# Binding a greasy membrane helix with charged ends

A surface rich in leucine, valine and phenylalanine offers few hydrogen bonds to hold a partner in register. The site considered here is such a surface, mostly helical, with arginines at either end. It belongs to a GtrA/DPMS transmembrane domain-containing protein from Burkholderia, and the binder is a helical miniprotein of 63 residues. All structures and verdicts on binding are computed, and none has been tested by experiment.

Target sequence: MAMISLLYGERTRLVRFGVSGLGSTAIHTLVAAALFAQFDATLVTANALAFLCATAFSYLANTLWSFSSTVRTRNAVRFLAVTLAGFVETMLLARAAEALDLSRGMSIVAIALLVPPTTFVLHRLWTYR

Starting binder: SEGSEIARRLLELAKRTPDKLRKVLIVSTAVIIAVQSGDPELAIEALAKLLEAVEEFEEEEEQ

Structure prediction before any mutation:
């Protein structure tokens, strides 16, 4: 097996994972705005429900496109767990960035460089195994 | 905070929830709310409970 073809296969998965993440962000934003504006939901409730909707989209996009896997309840549950682990990681990194007195821009870059690789590896090694 | 209390109540509800899939969803909601409330200790605790609930769900699926 050629090492180069393995690296190209992983790059494609990583790119698809990144594009799916952008789609999930858009869905989160739209659902939270709708719940807040039209249904008078609390900020906490609106964001929690929007996160769940975005996660459902992300699961389908990543399962069918990024990782070329099948839609199964076990995979969905594992996907949710990994996504929430990434959400906790993002919170912890944001708090660490504040403690280190990083600018907002540097904090965003650090989170963007650390969280997606972590969740990608967990999906690769666990969610779709 | 109000969010932290909601998350703790969800974790208590999960303990009394026999359906393993529903339990995973309840604990998942608690994680989300704990993170949004800015309570890192509760968020880590809720995540640990989520992993436990996932293991319970997977064990049931194998039966």
């Amino acid at each position: 097996m050629a090492m180069i073809s393995l690296l190209y296969g992983e790059r494609t998965r990583l790119v698809r994972f990144g594009v799916s993440g952008l789609g999930s962000t858009a869905i989160h934003t739209l659902v939270a705005a709708a719940l807040f504006a039209q249904f008078d939901a609390t900020l906490v409730t609106a964001n929690a429900l929007a996160f769940l909707c975005a996660t459902a989209f992300s699961y389908l996009a990543n399962t069918l496109w990024s990782f070329s896997s099948t839609v199964r309840t076990r995979n969905a549950v594992r996907f949710l767990a990994v996504t929430l682990a990434g959400f906790v990681e993002t919170m912890l990194l944001a708090r660490a960035a504040e403690a280190l007195d990083l600018s907002r821009g540097m904090s965003i870059v650090a989170i963007a460089l650390l969280v997606p690789p972590t969740t990608f590896v967990l999906h690769r090694l666990w969610t779709y195994r | 905070s109000e969010g932290s209390e909601i998350a703790r109540r969800l974790l208590e509800l999960a303990k009394r929830t026999p359906d393993k899939l529903r339990k995973v969803l309840i604990v998942s909601t608690a994680v989300i709310i704990a993170v949004q409330s800015g309570d890192p200790e509760l968020a880590i605790e809720a995540l640990a409970k989520l992993l436990e609930a996932v293991e319970e769900f997977e064990e049931e699926e194998e039966q």

Substitutions are always in the binder, and the residues they contact belong to the target. Each mutant is built on the best design so far and compared with it, beginning with the starting binder.

## Helices 2 and 3 against the hydrophobic face

The first mutant changes S to L at position 28, in helix 2, and F to D at position 57, in helix 3. S28 grazes the target's L80 and L84, while F57 rests on T73 and V77. Predicted affinity falls sharply, and the model cannot place the binder reliably. Aspartate would be a poor nonpolar cover for V77, though the larger leucine could also crowd the interface.

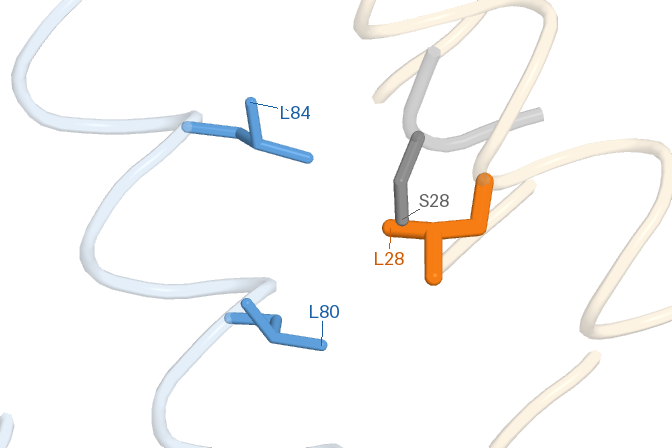
S to L at position 28 beside target L80 and L84, with old side chains gray, new ones orange and target residues blue. These views use one predicted model apiece and draw its polar contacts as dashes; the text goes by what most predictions agree on, which may be fewer bonds.

Next come A to V at position 43 and I to K at position 44, both in helix 3. A43 lightly touches the target's V88 and M91, and I44 lies against L92. This mutant is far less likely to bind, by the model, and has no dependable pose. A charge beside L92 or a branched side chain in alanine's space could each be responsible.

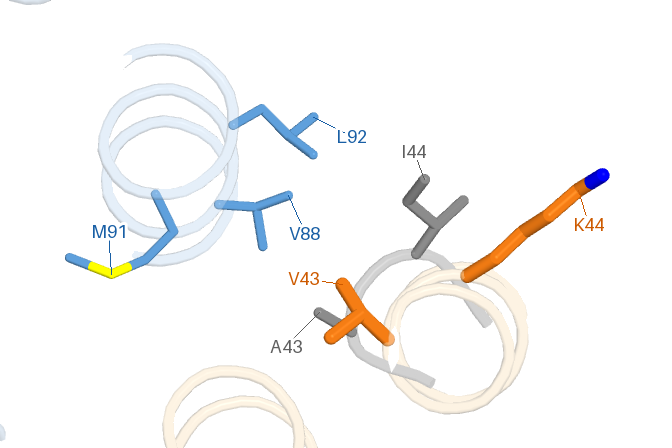
A to V at position 43 and I to K at position 44, with target V88, M91 and L92.

Another mutant pairs L to G at position 47 with F to E at position 57. Helix 3 uses L47 to cover the target's A85 and V88, and F57 to cover T73 and V77. The modelled interface deteriorates severely, leaving no trustworthy arrangement. Both substitutions remove hydrophobic surface, and glycine probably weakens the helix too.

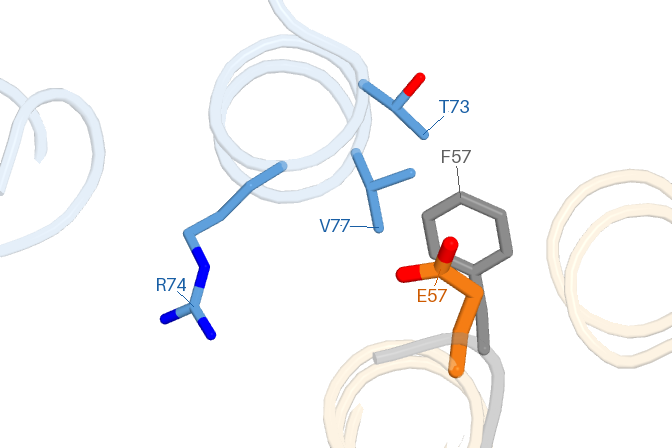
F to E at position 57, near target T73, R74 and V77.

A to V at position 43 returns, now with L to H at position 47. Both original residues reach the target's V88, leucine the more firmly. The pair is predicted to be very harmful, and the docking becomes uncertain. Polar histidine plausibly suits this patch poorly, but valine at 43 has now appeared in two large losses.

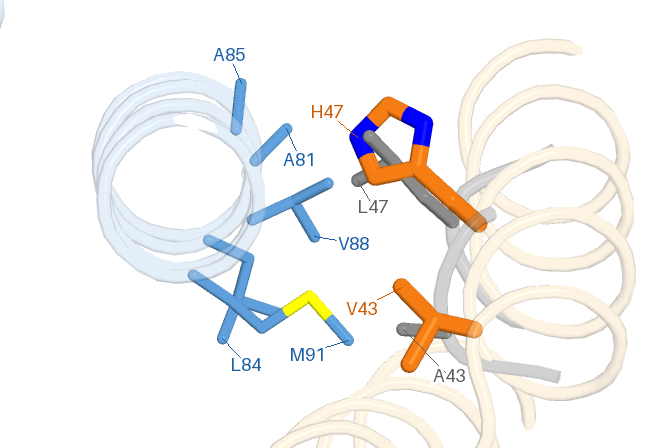
L to H at position 47 and A to V at position 43, facing target A85, V88 and M91.

The binder's I32, in helix 2, nestles among the target's F51, L84 and F87. Here it changes from I to V, along with A to L at position 43, near V88 and M91. Predicted affinity drops steeply, with no reliable complex to inspect. Leucine keeps position 43 nonpolar, so any trouble there is probably one of size.

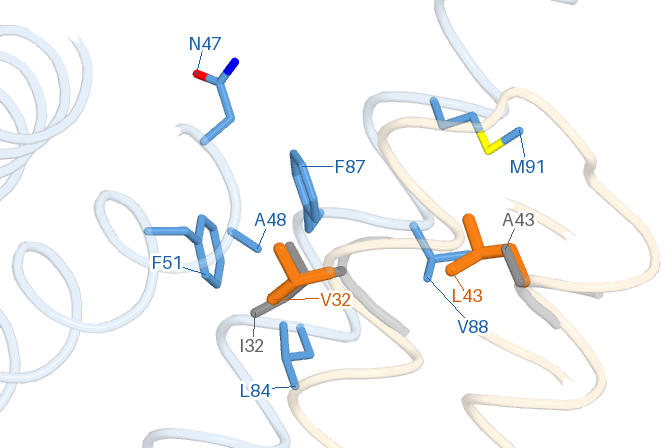
I to V at position 32 and A to L at position 43, overlaid on the earlier pose with target F51, L84, F87, V88 and M91.

## The connecting loop and the helices beside it

This mutant carries Q to H at position 36 and P to A at position 40. Q36, late in helix 2, has no lasting partner, while P40 begins helix 3 against the target's M91 and R95. The pair is predicted to be harmless but no real help, and is not kept. H36 gains contact with F87, and A40 retains R95 but loses M91, so gain and loss may cancel.

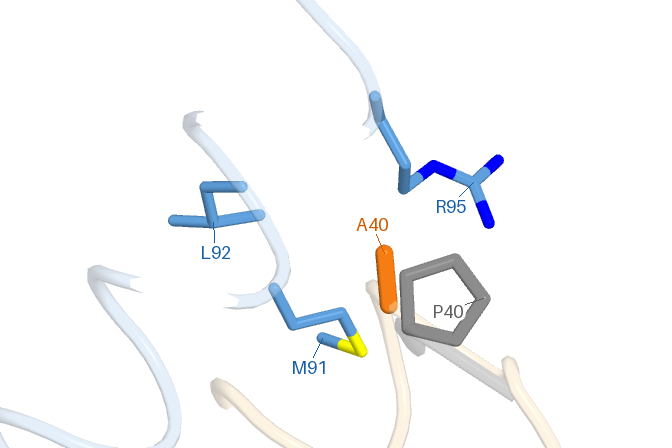
P to A at position 40, with target M91, L92 and R95.

Further along helix 3, L to R at position 47 accompanies E to K at position 58. L47 sits on the target's A85 and V88; E58 lies against R74 and forms a salt bridge with R78. By the model, binding becomes much less likely, and no convincing pose emerges. Either could explain this, since one puts charge on a nonpolar patch and the other brings a positive group toward arginines.

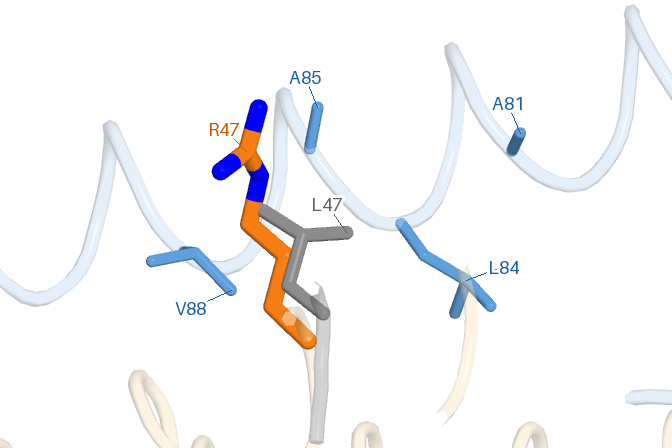
L to R at position 47, opposite target A81, L84, A85 and V88.

Now consider A to P at position 34 and G to A at position 38. A34, in helix 2, brushes the target's M91, and the backbone of G38, in the loop, hydrogen-bonds to R95. The modelled interface deteriorates badly and the binder's placement is unresolved. The cause may lie in the backbone: proline disrupts helices, and alanine resists some turn conformations open to glycine.

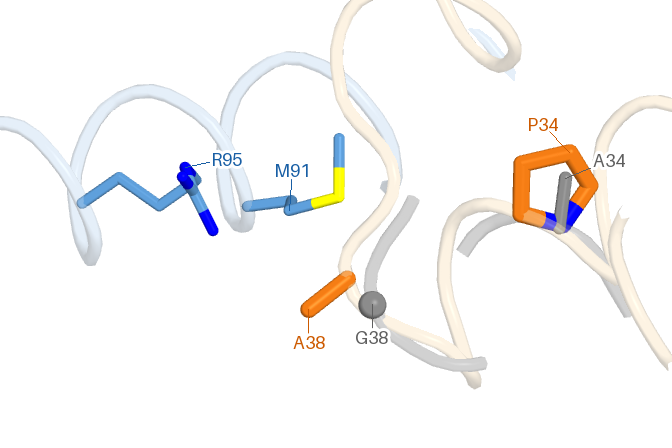
G to A at position 38 and A to P at position 34, near target M91 and R95.

At the end of helix 2, Q to E at position 36 joins S to A at position 37. Neither original residue touches the target consistently. Predicted affinity rises, and this becomes the best design so far, with both substitutions carried forward. E36 only skims the target's V44 and A37 has no steady partner, so contacts do not explain the gain. Alanine may stabilize the helix.

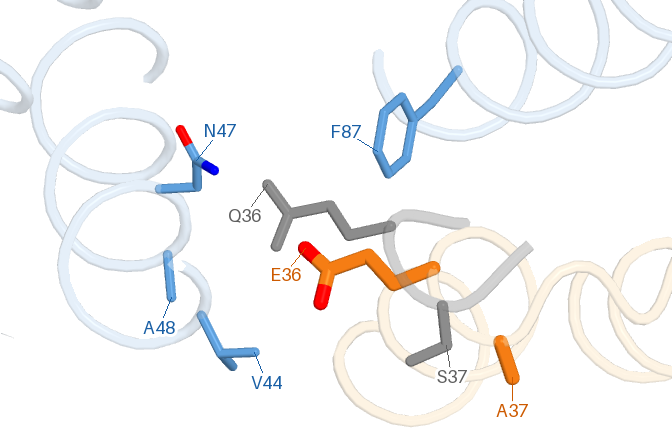
Q to E at position 36 and S to A at position 37, with target V44, N47, A48 and F87.

On this new background come V to F at position 31 and E to K at position 36. V31, in helix 2, presses on the target's L84, and E36 just reaches V44. The combination is predicted to be highly harmful, and the model finds no settled pose. Phenylalanine may be too large for the space, though the charge reversal could contribute.

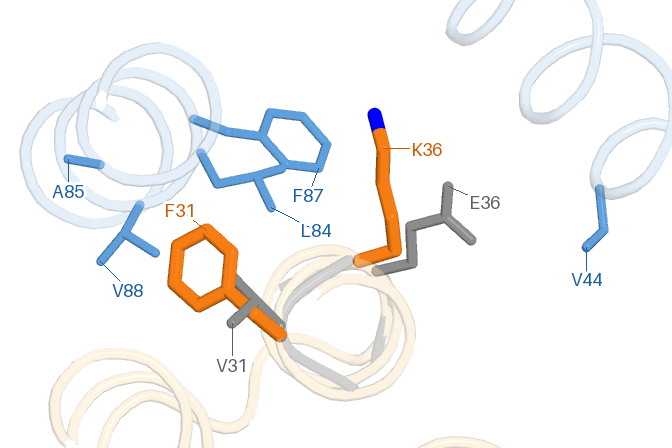
V to F at position 31 and E to K at position 36, overlaid on the earlier pose with target V44, L84, F87 and V88.

## Helix 3 and the arginine pair

One mutant combines L to M at position 47, over the target's A85 and V88, with E to R at position 58, beside R74 and bridged to R78. Predicted affinity falls a long way. M47 keeps leucine's partners and adds L84, whereas R58 loses the salt bridge and only grazes R78. Lost charge pairing is therefore the likelier cause.

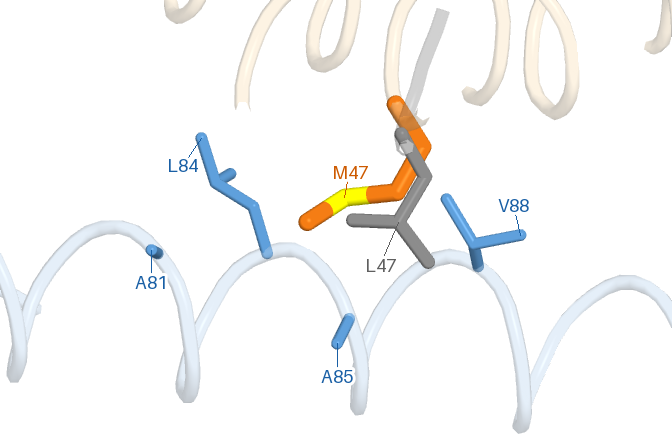
L to M at position 47, against target A81, L84, A85 and V88.

E to R at position 58 appears again, with L to I at position 21, where helix 2 faintly touches the target's V77. This mutant is also far less likely to bind, by the model. I21 lightly meets T73 and V77, and the binder's L47 gains contact with L84, but R58 sits close to the like charge of R78. Two large losses sharing this reversal support an electrostatic explanation.

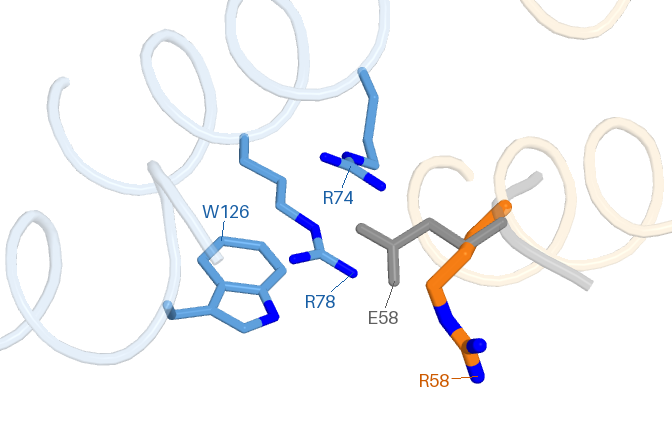
E to R at position 58, with target R74, R78 and W126.

## The central nonpolar contacts

In helix 2, I to V at position 32 is paired with V to L at position 35. I32 now rests on the target's F51 and L84, and V35 fits among F87, V88 and M91. The modelled interface deteriorates greatly, with no credible docking. Both substitutions preserve hydrophobicity, which points to shape: leucine may overfill the space at 35.

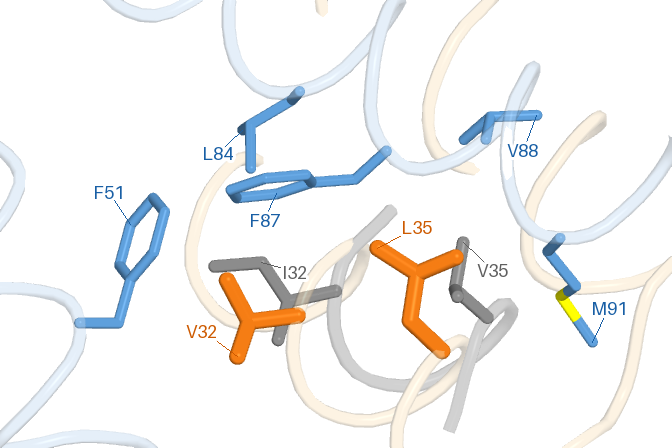
V to L at position 35 and I to V at position 32, among target F51, L84, F87, V88 and M91.

The next pair is A to V at position 7, in helix 1 and without steady target contact, and I to L at position 32, on the target's F51 and L84. Predicted affinity falls, though less drastically. V7 remains out of contact, and L32 keeps F51 but trades L84 for F87. That shift may worsen the fit, or valine may unsettle helix 1.

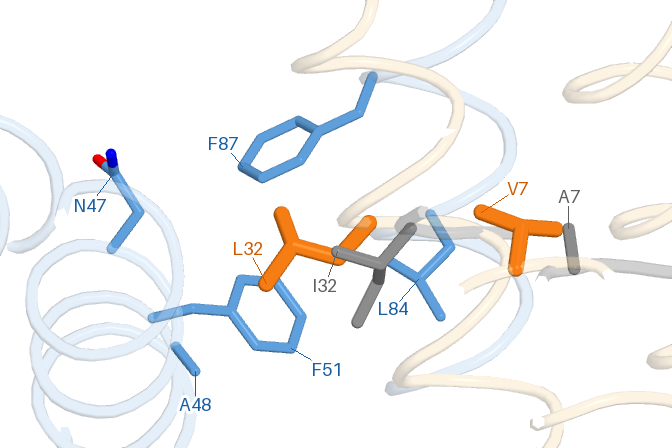
I to L at position 32 and A to V at position 7, with target F51, L84 and F87.

Helix 3 then receives A to W at position 43 and I to W at position 44. By now A43 sits snugly on the target's V88, and I44 still meets L92. These substitutions are predicted to be severely harmful, and no firm pose results. The bulky rings probably hold the helices apart, consistent with every mutant that enlarges position 43.

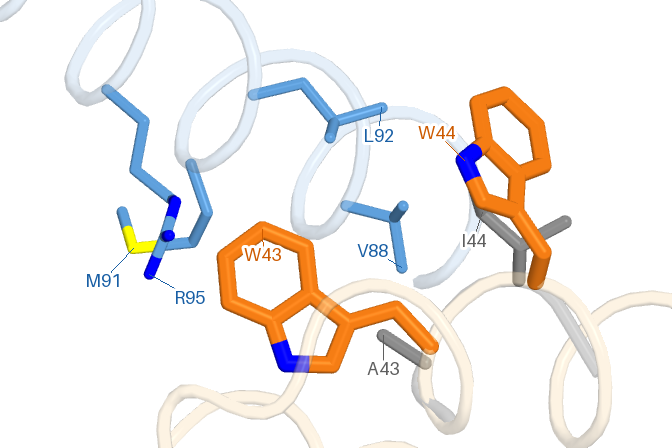
A to W at position 43 and I to W at position 44, facing target V88, M91, L92 and R95.

## The binder's C-terminal end and helix 2

Here V to W at position 24, where helix 2 meets the target's V77, comes with E to Y at position 58, the partner of R74 and R78. The model rates binding far less likely and leaves the pose in doubt. Tyrosine cannot replace the salt bridge, and tryptophan may not fit in valine's place.

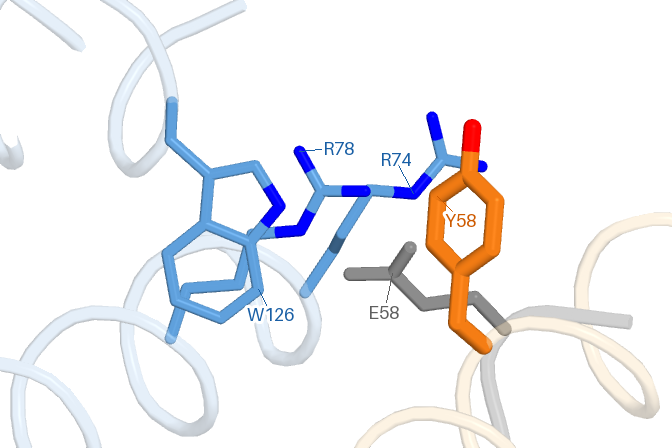
E to Y at position 58, near target R74, R78 and W126.

Near the tip of helix 3 come E to A at position 60 and E to D at position 62. Neither glutamate has a steady target partner. The modelled interface improves, and both substitutions are kept in a new best design so far. D62 forms a salt bridge with the target's R74, while A60 stays out of contact. The shorter acid may position its charge better, although alanine's share cannot be separated.

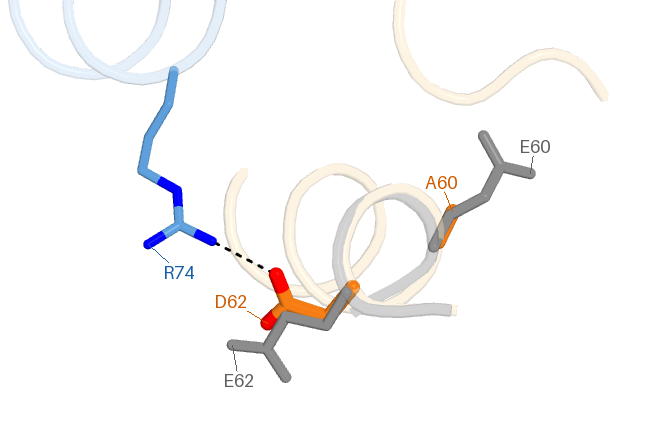
E to D at position 62 and E to A at position 60, with target R74.

Another mutant takes I to V at position 32, against the target's F51 and L84, and F to Y at position 57, against T73 and V77. Predicted affinity is essentially unchanged, and neither is adopted. V32 only brushes L84 and F87, while Y57 preserves the ring's contacts. Valine's tolerance here suggests that its earlier partners, leucine at 43 and at 35, drove those losses.

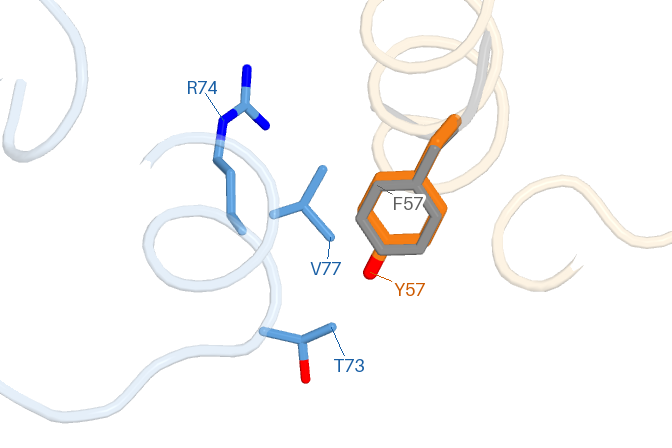
F to Y at position 57, with target T73, R74 and V77.

Helix 2 also takes V to M at position 31, on the target's L84, with V to F at position 35, among F87, V88 and M91. Predicted affinity plunges, and the binder has no well-defined placement. Overcrowding is a likely reason, since every mutant enlarging either valine fares very poorly.

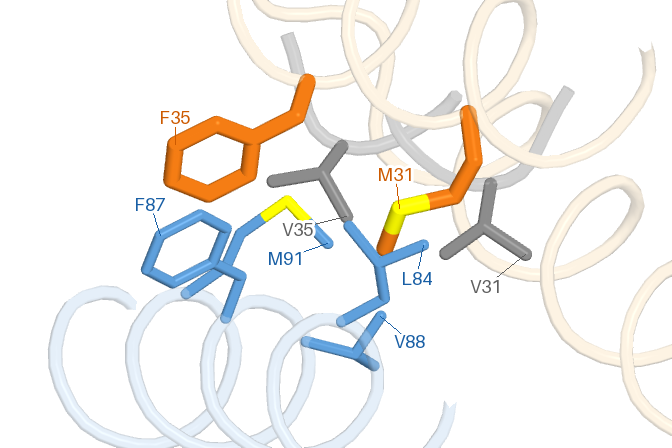
V to F at position 35 and V to M at position 31, beside target L84, F87, V88 and M91.

## What the target wants

The best design overall carries Q to E at position 36, S to A at position 37, E to A at position 60 and E to D at position 62. It is far more likely to bind than the starting design, by the model, and its interface is predicted with confidence.

Final binder: SEGSEIARRLLELAKRTPDKLRKVLIVSTAVIIAVEAGDPELAIEALAKLLEAVEEFEEAEDQ

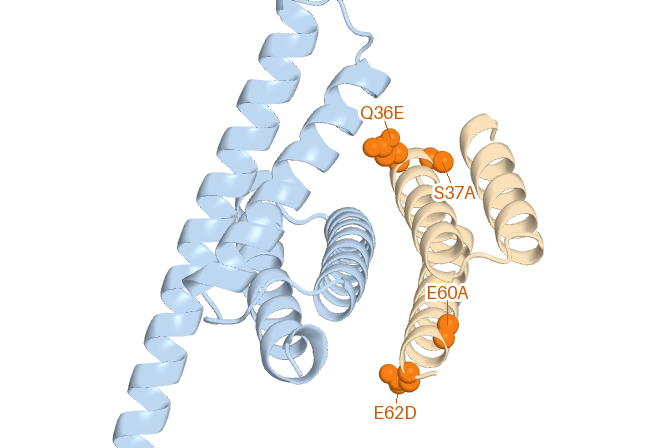
The final complex, with the target pale blue, the binder pale orange and side chains that differ from the start as orange spheres.

The predictions favor a close-fitting nonpolar center. Binder V31, V35 and A43 seem best kept small against the target's L84, F87, V88 and M91. Binder I32, I44 and L47 supply medium aliphatic side chains, with some latitude for valine at 32. Position 57 appears to suit an aromatic ring over T73 and V77, and V24, L50 and V54 extend the nonpolar contact.

At the edge, the predictions favor acids: binder E58 for the target's R78 and D62 for R74. They argue against positive charge at 58, charged or polar replacements at 44, 47 and 57, extra bulk in the center, and backbone disruption near the loop. Because substitutions come in pairs, these preferences remain inferences, firmest where several mutants agree.